How does a nanobody grip a surface that is greasy in one place and charged right beside it? This site, on a DSBA-like thioredoxin domain-containing protein from Thermomonosporaceae, sets exposed prolines, valines and leucines next to acidic side chains. The structures and binding effects described here are plausible, but all are computed rather than measured.

Target sequence: MAYVVYGDFNCPYSYLASLRVDELVRRGGHGVEWRAVEHDPRLPLTGSPSGAAADAWARELRDVAGLARFGEAVPDAPPPVVSNTGAAVAAYAEALTDGLADEVRRALFHAIWVDGRHVSSPYEIRRIVAELMYPRTLPDGHRYGPDLPMPVDAGRVAAGTERRFGATVSVLGGPLTVTGQRRVERWRQEWRSLTPVVPALVCPDGTLLPGLDGLARLAELLDGPPPAAAAPVNAERGLARAA

Starting nanobody: EVQLVESGGGLVQPGGSLRLSCAASGRISSIPYMAWYRQAPGKGRELVAGITSDGSTDYADSVKGRFTISRDNAKNTLYLQMNSLRPEDTAVYYCAAFVAVSAGDGINERAARAYWGQGTLVTVSS

Structure prediction before any mutation:
């Protein structure tokens, strides 16, 4: 069926996995599904300053950079604050329903690992997501965005964008939907039944490749020839034996 | 690098018991998380039971109350006591060690390298 990746936005190895998933999705031929989780239940809701562990972070990011492929940009320093990712996970869960999952995943990882932003706050999540949901110009020329007033025809905006995000992470201010909440809880339960580690890859045949094994498999898929219009059932790279 | 060797698998009747052992080449007291996994024919590898270095345990719902994971740091060995065995417990059982790759404090915060044993077969049938 499809590859499934469990990852956390504040994990630099998950960031690397996300870059590889983006390239696989761009190529086509491999079904890849991302499931967002929070891997560290002890992290404060306001995040944790990274400076107290600066040497440990520098070493870890050097290790991550050593795993990078050509074109995979890995920063040499963490964000100043390691974000709590509860709000990010919720925004991603809503984005899946809204057909914006890849865009939101990419934007949230970029905000943390390229821009160094602190995204523990639902308000910062909303700012990032709003830029994706509301094009500056609607088909009828109406304009809005995160810094503009709400549009006078909210009904047409809702129909055109659907109810995108709940609760405090929505530009419309709505709560997290029941579907989004169930999705977040389901992903957490699935991941906990598989491994304590992020990233974690589940192959179409059910093989679990936790952590660095999952990252390596994603690289193998990218190093192989791009699939034709439909991937062969017996493609060697997609059928590599489990650990 | 950690080498893991499982033993104790075999054929057992339903309702029976087995004790699996996993001998480690490295000092397991420094390994943050160890676990038993199983893989039945035609299925994915699933977590059966896990144990942290401080002794906290977790179990799959399907084995709670029947299986017990433990670690003996002095003997450098991980155990899985399996009681009240059922035919659906038939699988290859794997020992796994999750070792932090970075200087982070826990396996759940950063990344881990997983080391796997070669597995031991458990067959539950009359």
């Amino acid at each position: 069926m499809a590859y499934v990746v469990y990852g956390d936005f504040n994990c630099p190895y998950s960031y690397l996995a996300s870059l590889r998933v983006d390239e696989l999705v761009r190529r086509g031929g491999h079904g890849v599904e991302w499931r967002a989780v929070e891997h560290d239940p002890r992290l404060p809701l306001t995040g944790s300053p990274s400076g107290a562990a600066a040497d440990a972070w520098a070493r870890e990011l050097r290790d991550v950079a050593g795993l990078a492929r050509f074109g995979e940009a890995v920063p040499d320093a963490p964000p100043p604050v390691v974000s709590n990712t509860g709000a990010a996970v919720a925004a991603y869960a809503e984005a899946l329903t809204d057909g914006l999952a890849d865009e939101v995943r990419r934007a949230l990882f970029h905000a943390i690992w390229v821009d160094g932003r602190h995204v523990s706050s639902p308000y910062e999540i909303r700012r990032i997501v709003a830029e994706l949901m509301y094009p500056r110009t609607l088909p009828d020329g109406h304009r809005y965005g995160p810094d503009l007033p709400m549009p006078v025809d909210a009904g047409r905006v809702a129909a055109g964008t659907e109810r995108r995000f709940g609760a405090t992470v929505s530009v419309l201010g709505g709560p997290l939907t029941v579907t989004g909440q169930r999705r977040v809880e389901r992903w957490r339960q699935e991941w906990r039944s598989l491994t304590p580690v992020v990233p974690a890859l589940v192959c179409p045949d059910g093989t679990l490749l936790p952590g660095l094994d999952g990252l390596a498999r994603l690289a193998e898929l990218l190093d192989g020839p791009p699939p034709a219009a439909a991937a062969p059932v017996n493609a060697e790279r997609g059928l590599a034996r489990a650990a | 690098e950690v080498q893991l060797v499982e033993s104790g698998g075999g054929l057992v009747q339903p309702g029976g018991s087995l004790r699996l052992s996993c001998a480690a080449s490295g000092r397991i007291s420094s390994i943050p998380y160890m676990a038993w996994y199983r893989q039945a024919p035609g299925k994915g590898r699933e977590l059966v039971a896990g144990i942290t270095s401080d002794g906290s345990t977790d179990y799959a719902d399907s084995v709670k109350g029947r299986f017990t994971i433990s670690r003996d740091n002095a003997k450098n060995t991980l155990y899985l006591q399996m009681n009240s065995l059922r035919p659906e417990d038939t699988a290859v059982y794997y020992c796994a060690a999750f070792v932090a790759v970075s200087a982070g404090d826990g396996i759940n915060e950063r990344a881990a390298r997983a080391y796997w044993g070669q597995g031991t077969l458990v067959t539950v049938s009359s």

Numbering is sequential along each chain, not by an antibody scheme. Each trial edits the template, meaning the best design so far.

## Trial 1: A103L+R110K

In the binder's CDR3 loop, Ala103 has no steady partner, while Arg110 lies against target Trp57 and forms a salt bridge with Glu60. What does A103L+R110K do?

Predicted binding is weaker, and no reliable pose emerges. Lysine keeps the charge but may be a poor substitute for arginine's flat guanidinium group, though either edit could be responsible.

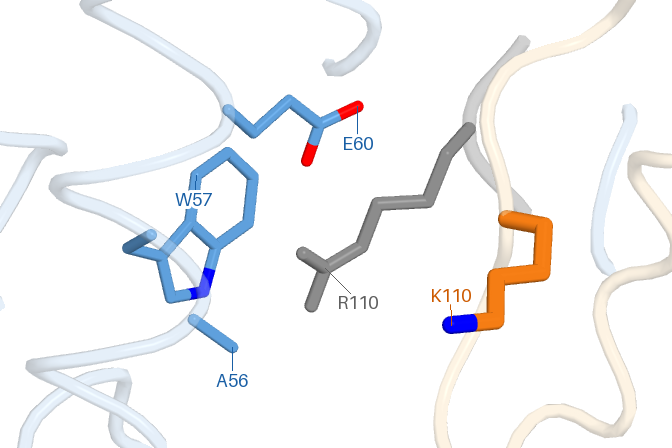
R110K laid onto the earlier pose, with the old side chain gray, the new one orange, and target Ala56, Trp57 and Glu60 blue. Each close-up shows one of several predicted models, with close polar atoms joined by dashes; only those that persist from model to model count as bonds in the text.

## Trial 2: F98H

CDR3's Phe98 rests on target Val197 and Pro210. How does a different ring fare in F98H?

The variant is predicted to bind far worse and cannot be placed with confidence. Histidine, smaller and more polar, probably suits this hydrophobic patch poorly.

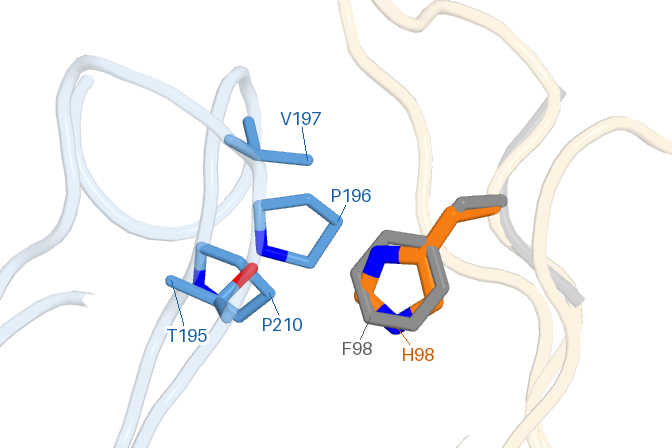
F98H with target Thr195, Pro196, Val197 and Pro210.

## Trial 3: V101L+A111G

Also in CDR3, Val101 touches target Leu212 and Ala111 touches target Tyr13. What comes of V101L+A111G?

Predicted binding is stronger, and both edits enter the template. Leu101 reaches target Asp63 as well as Leu212, and Gly111 makes a backbone hydrogen bond with target Val198. Binder Ser102 gains a hydrogen bond to Asp63, while binder Arg110 adds contact with Tyr13 and a hydrogen bond to target His39. The loop seems to settle more closely, but neither edit can be credited alone.

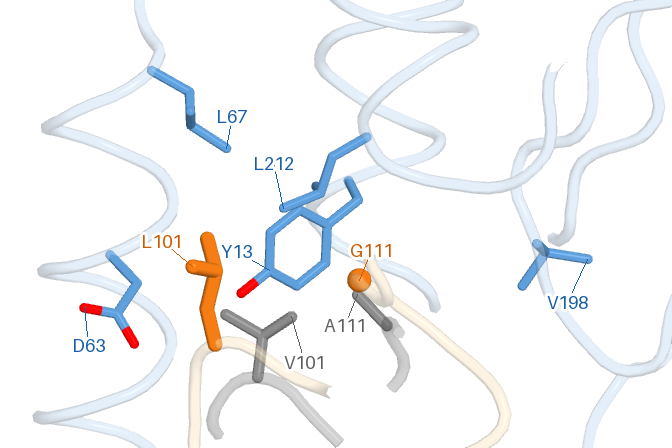
V101L+A111G with target Tyr13, Asp63, Leu67, Val198 and Leu212.

## Trial 4: E109T+G111I

CDR3's Glu109 and Gly111 both form backbone hydrogen bonds with target Val198. What if E109T+G111I puts branched side chains there?

Predicted binding is much weaker. The pose shifts, with Thr109 meeting target Trp57 and Ile111 meeting target Tyr13, Gly211 and Leu212. The Val198 bonds disappear, as does binder Arg110's bond to target His39. Branching so near the backbone may obstruct the pairing of the chains.

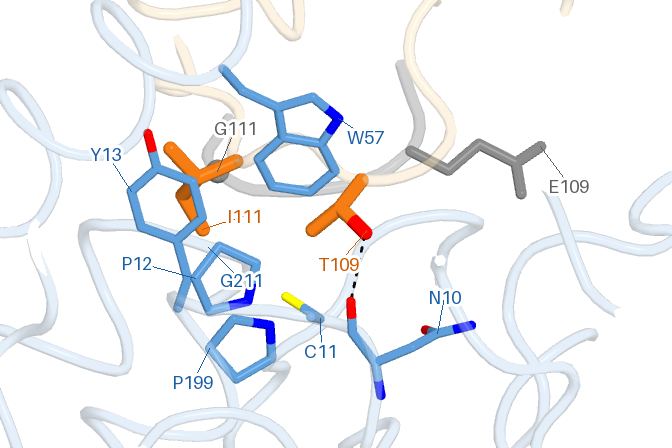
E109T+G111I with target residues including Tyr13, Trp57 and Gly211.

## Trial 5: G111L+A112T

Binder Gly111 pairs with target Val198, and its neighbor Ala112 touches target Val197 and bonds to Leu212's backbone. How does G111L+A112T compare?

Predicted binding is about the same, so the template stays. In a shifted pose, Leu111 trades its backbone bond for contact with target Pro196, while Thr112 keeps its bond and touches target Tyr13 and Leu212. New packing may offset the losses, and glycine is evidently not the only workable residue at 111.

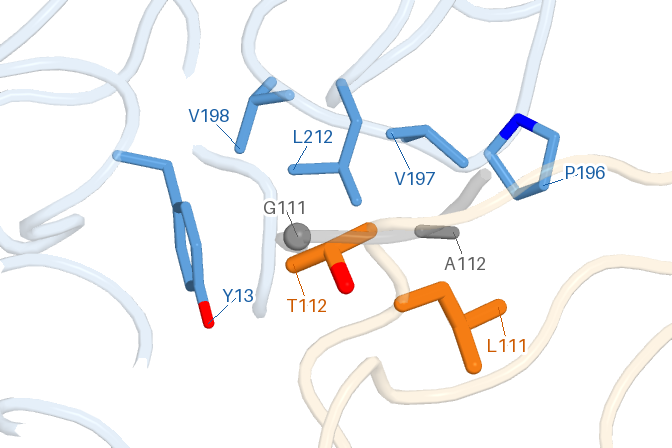
G111L+A112T with target Tyr13, Pro196, Val197, Val198 and Leu212.

## Trial 6: G111A+R113E

Binder Gly111 bonds to target Val198, while CDR3's Arg113 leans on target Leu212 and forms a salt bridge with Asp213. What follows from G111A+R113E?

This design is predicted to bind far worse, with no dependable pose. Repulsion between Glu113 and Asp213 is a likely cause, although restoring alanine may contribute.

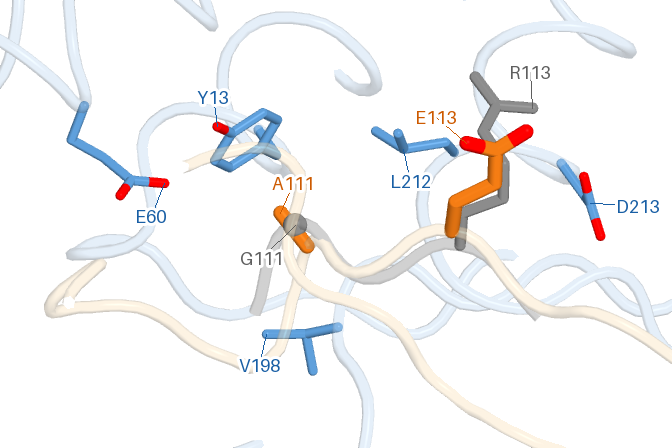
G111A+R113E with target residues including Val198, Leu212 and Asp213.

## Trial 7: Y33F+D58T

Tyr33 in CDR1 sits against target Pro196, and Asp58 in CDR2 only grazes target Arg192. Does Y33F+D58T make a difference?

Predicted binding is essentially unchanged, and neither edit is kept. Phe33 still meets Pro196, and Thr58 has no lasting contact. The ring at 33 seems to matter more than its hydroxyl.

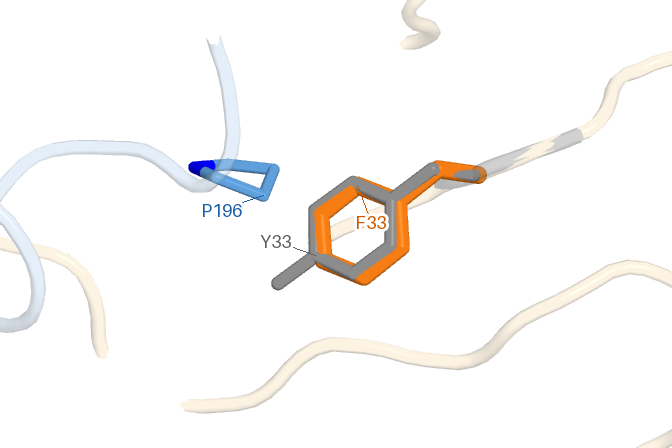
Y33F with target Pro196.

## Trial 8: Y115V

Tyr115, at the end of CDR3, makes no consistent contact with the target. What does Y115V change?

The variant is predicted to bind about as well, and the template keeps tyrosine. Val115 also finds no partner, which probably explains the indifference.

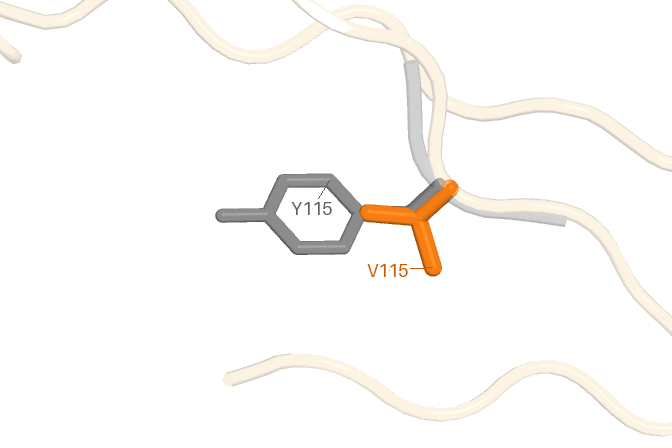
Y115V, with no target residue near enough to be drawn.

## Trial 9: R113D

Binder Arg113 contacts target Leu212 and Asp213. What happens when R113D reverses its charge with no accompanying edit?

Predicted binding is far weaker, and the binder's placement is uncertain. A short acid would likely give up the Leu212 packing and repel Asp213, consistent with the glutamate variant in trial 6.

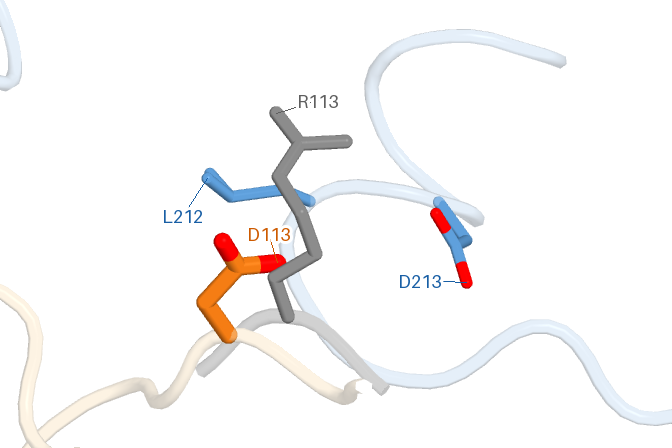
R113D with target Leu212 and Asp213.

## Trial 10: R110S

Binder Arg110 now touches target Cys11 and Tyr13, hydrogen-bonds to His39 and pairs with Glu60's charge. How does the smaller side chain of R110S do?

It is predicted to bind worse. The pose moves, leaving Ser110 against target Cys11 and Val198 without the hydrogen bond or salt bridge. Together with the lysine variant, this suggests that arginine's reach and shape count alongside its charge.

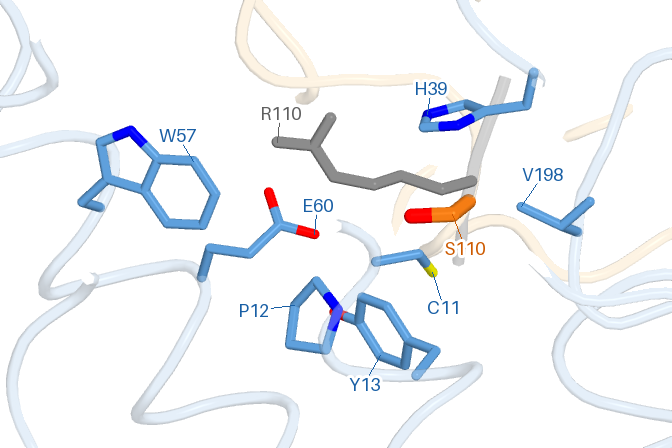
R110S with target residues including Cys11, Tyr13, His39, Glu60 and Val198.

## Trial 11: F98Y

Binder Phe98 lies across target Pro196, Val197 and Pro210. What does adding a hydroxyl through F98Y do?

The design is predicted to bind better and becomes the template. Tyr98 keeps those contacts and adds a hydrogen bond to target Thr195, though binder Ala112 slips off Val197. Unlike histidine, tyrosine apparently supplies a polar group without sacrificing the hydrophobic ring.

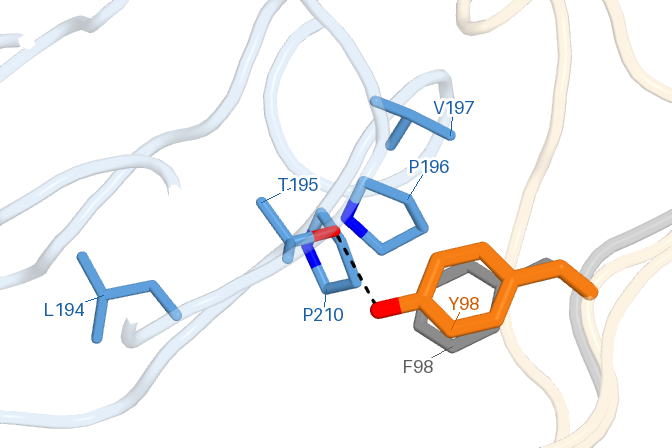
F98Y with target Leu194, Thr195, Pro196, Val197 and Pro210.

## Trial 12: E109F

Binder Glu109 touches target His39 and Pro196, and its backbone bonds to Val198. What if E109F swaps the acid for an aromatic ring?

Predicted binding is stronger, and the edit is carried forward. Phe109 keeps the backbone bond and covers target Pro196 and Val197, while binder Tyr98 leaves Pro196. Binder Asn108 gains a hydrogen bond to target Glu60, and framework Tyr37 now packs against target Leu194. A ring plausibly suits this nonpolar stretch better than a carboxylate does.

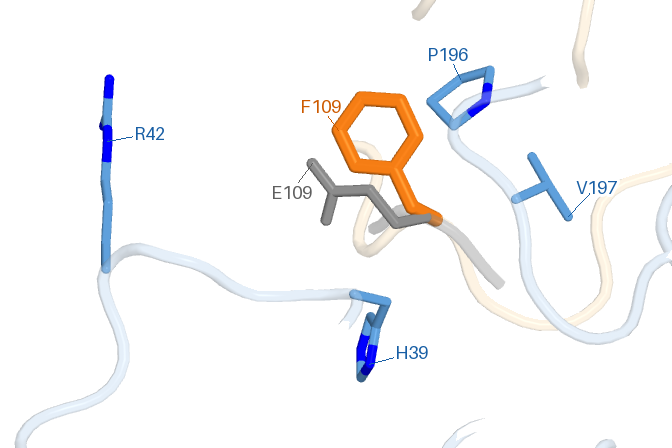
E109F with target His39, Arg42, Pro196 and Val197.

## Trial 13: A114V

CDR3's Ala114 touches target Pro210. Does the added bulk of A114V matter?

Predicted binding holds about level, so alanine stays. Val114 meets the same proline, and its extra methyl groups appear to find nothing new.

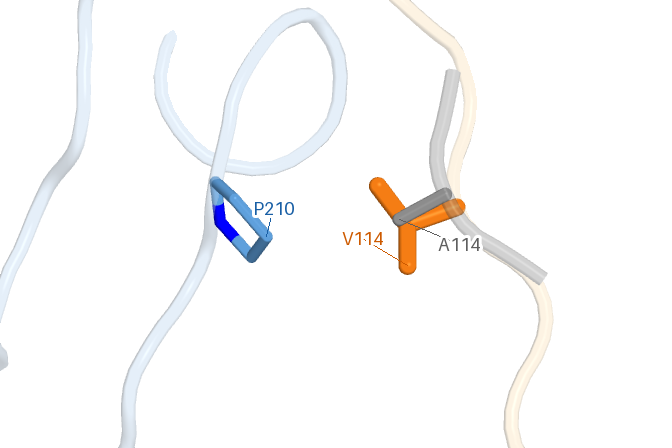
A114V with target Pro210.

## Trial 14: Y33W

Binder Tyr33 still rests on target Pro196. How does the larger ring of Y33W fare?

Predicted binding is weaker, and the edit is dropped. Trp33 also rests on Pro196, so the contacts do not explain the loss.

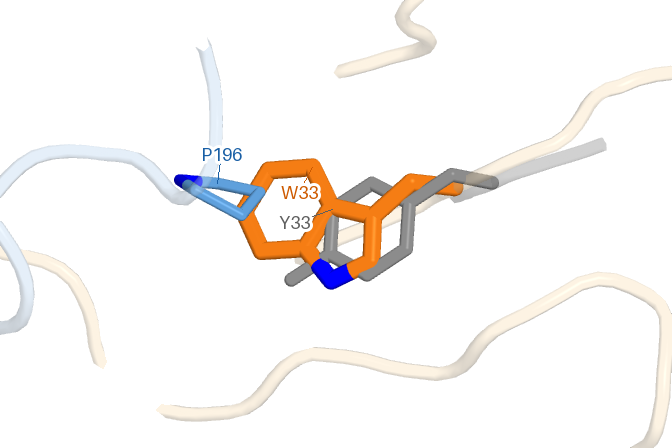
Y33W with target Pro196.

## What this target wants

The best design comes from trial 12, carries F98Y+V101L+E109F+A111G, and is predicted to bind far better than the starting nanobody.

Final sequence: EVQLVESGGGLVQPGGSLRLSCAASGRISSIPYMAWYRQAPGKGRELVAGITSDGSTDYADSVKGRFTISRDNAKNTLYLQMNSLRPEDTAVYYCAAYVALSAGDGINFRGARAYWGQGTLVTVSS

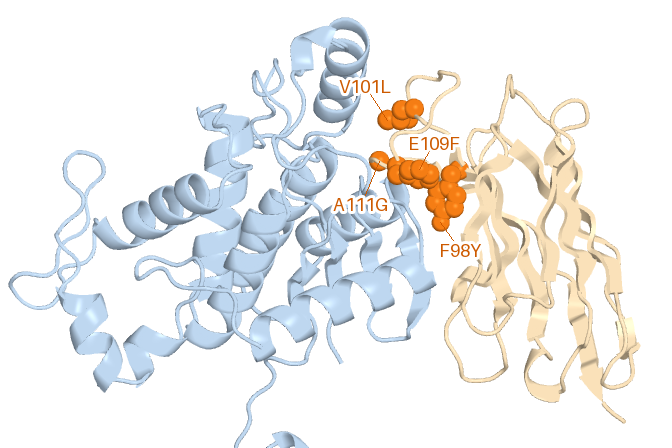
The whole final complex, with the target pale blue, the binder pale orange and the changed side chains as orange spheres.

The predictions favor an interface carried mostly by CDR3. Binder positions 98 and 109 do best with aromatic rings over the target's prolines and Val197, with tyrosine at 98 also reaching target Thr195. Leucine at 101 and glycine at 111 are favored as a pair. The binder's backbone should stay free to pair with target Val198 and Leu212, while framework Tyr37, Leu47 and Trp116 cover the surface around target Leu194 and Pro210.

Near the target's acids, the predictions favor arginine at binder positions 110 and 113, although Arg113 retains only its Leu212 packing in the final model. A single six-membered ring suffices at binder position 33. The edits to avoid, on these predictions, are an acid at 113, histidine at 98, serine at 110, tryptophan at 33, and the pairs E109T+G111I and A103L+R110K.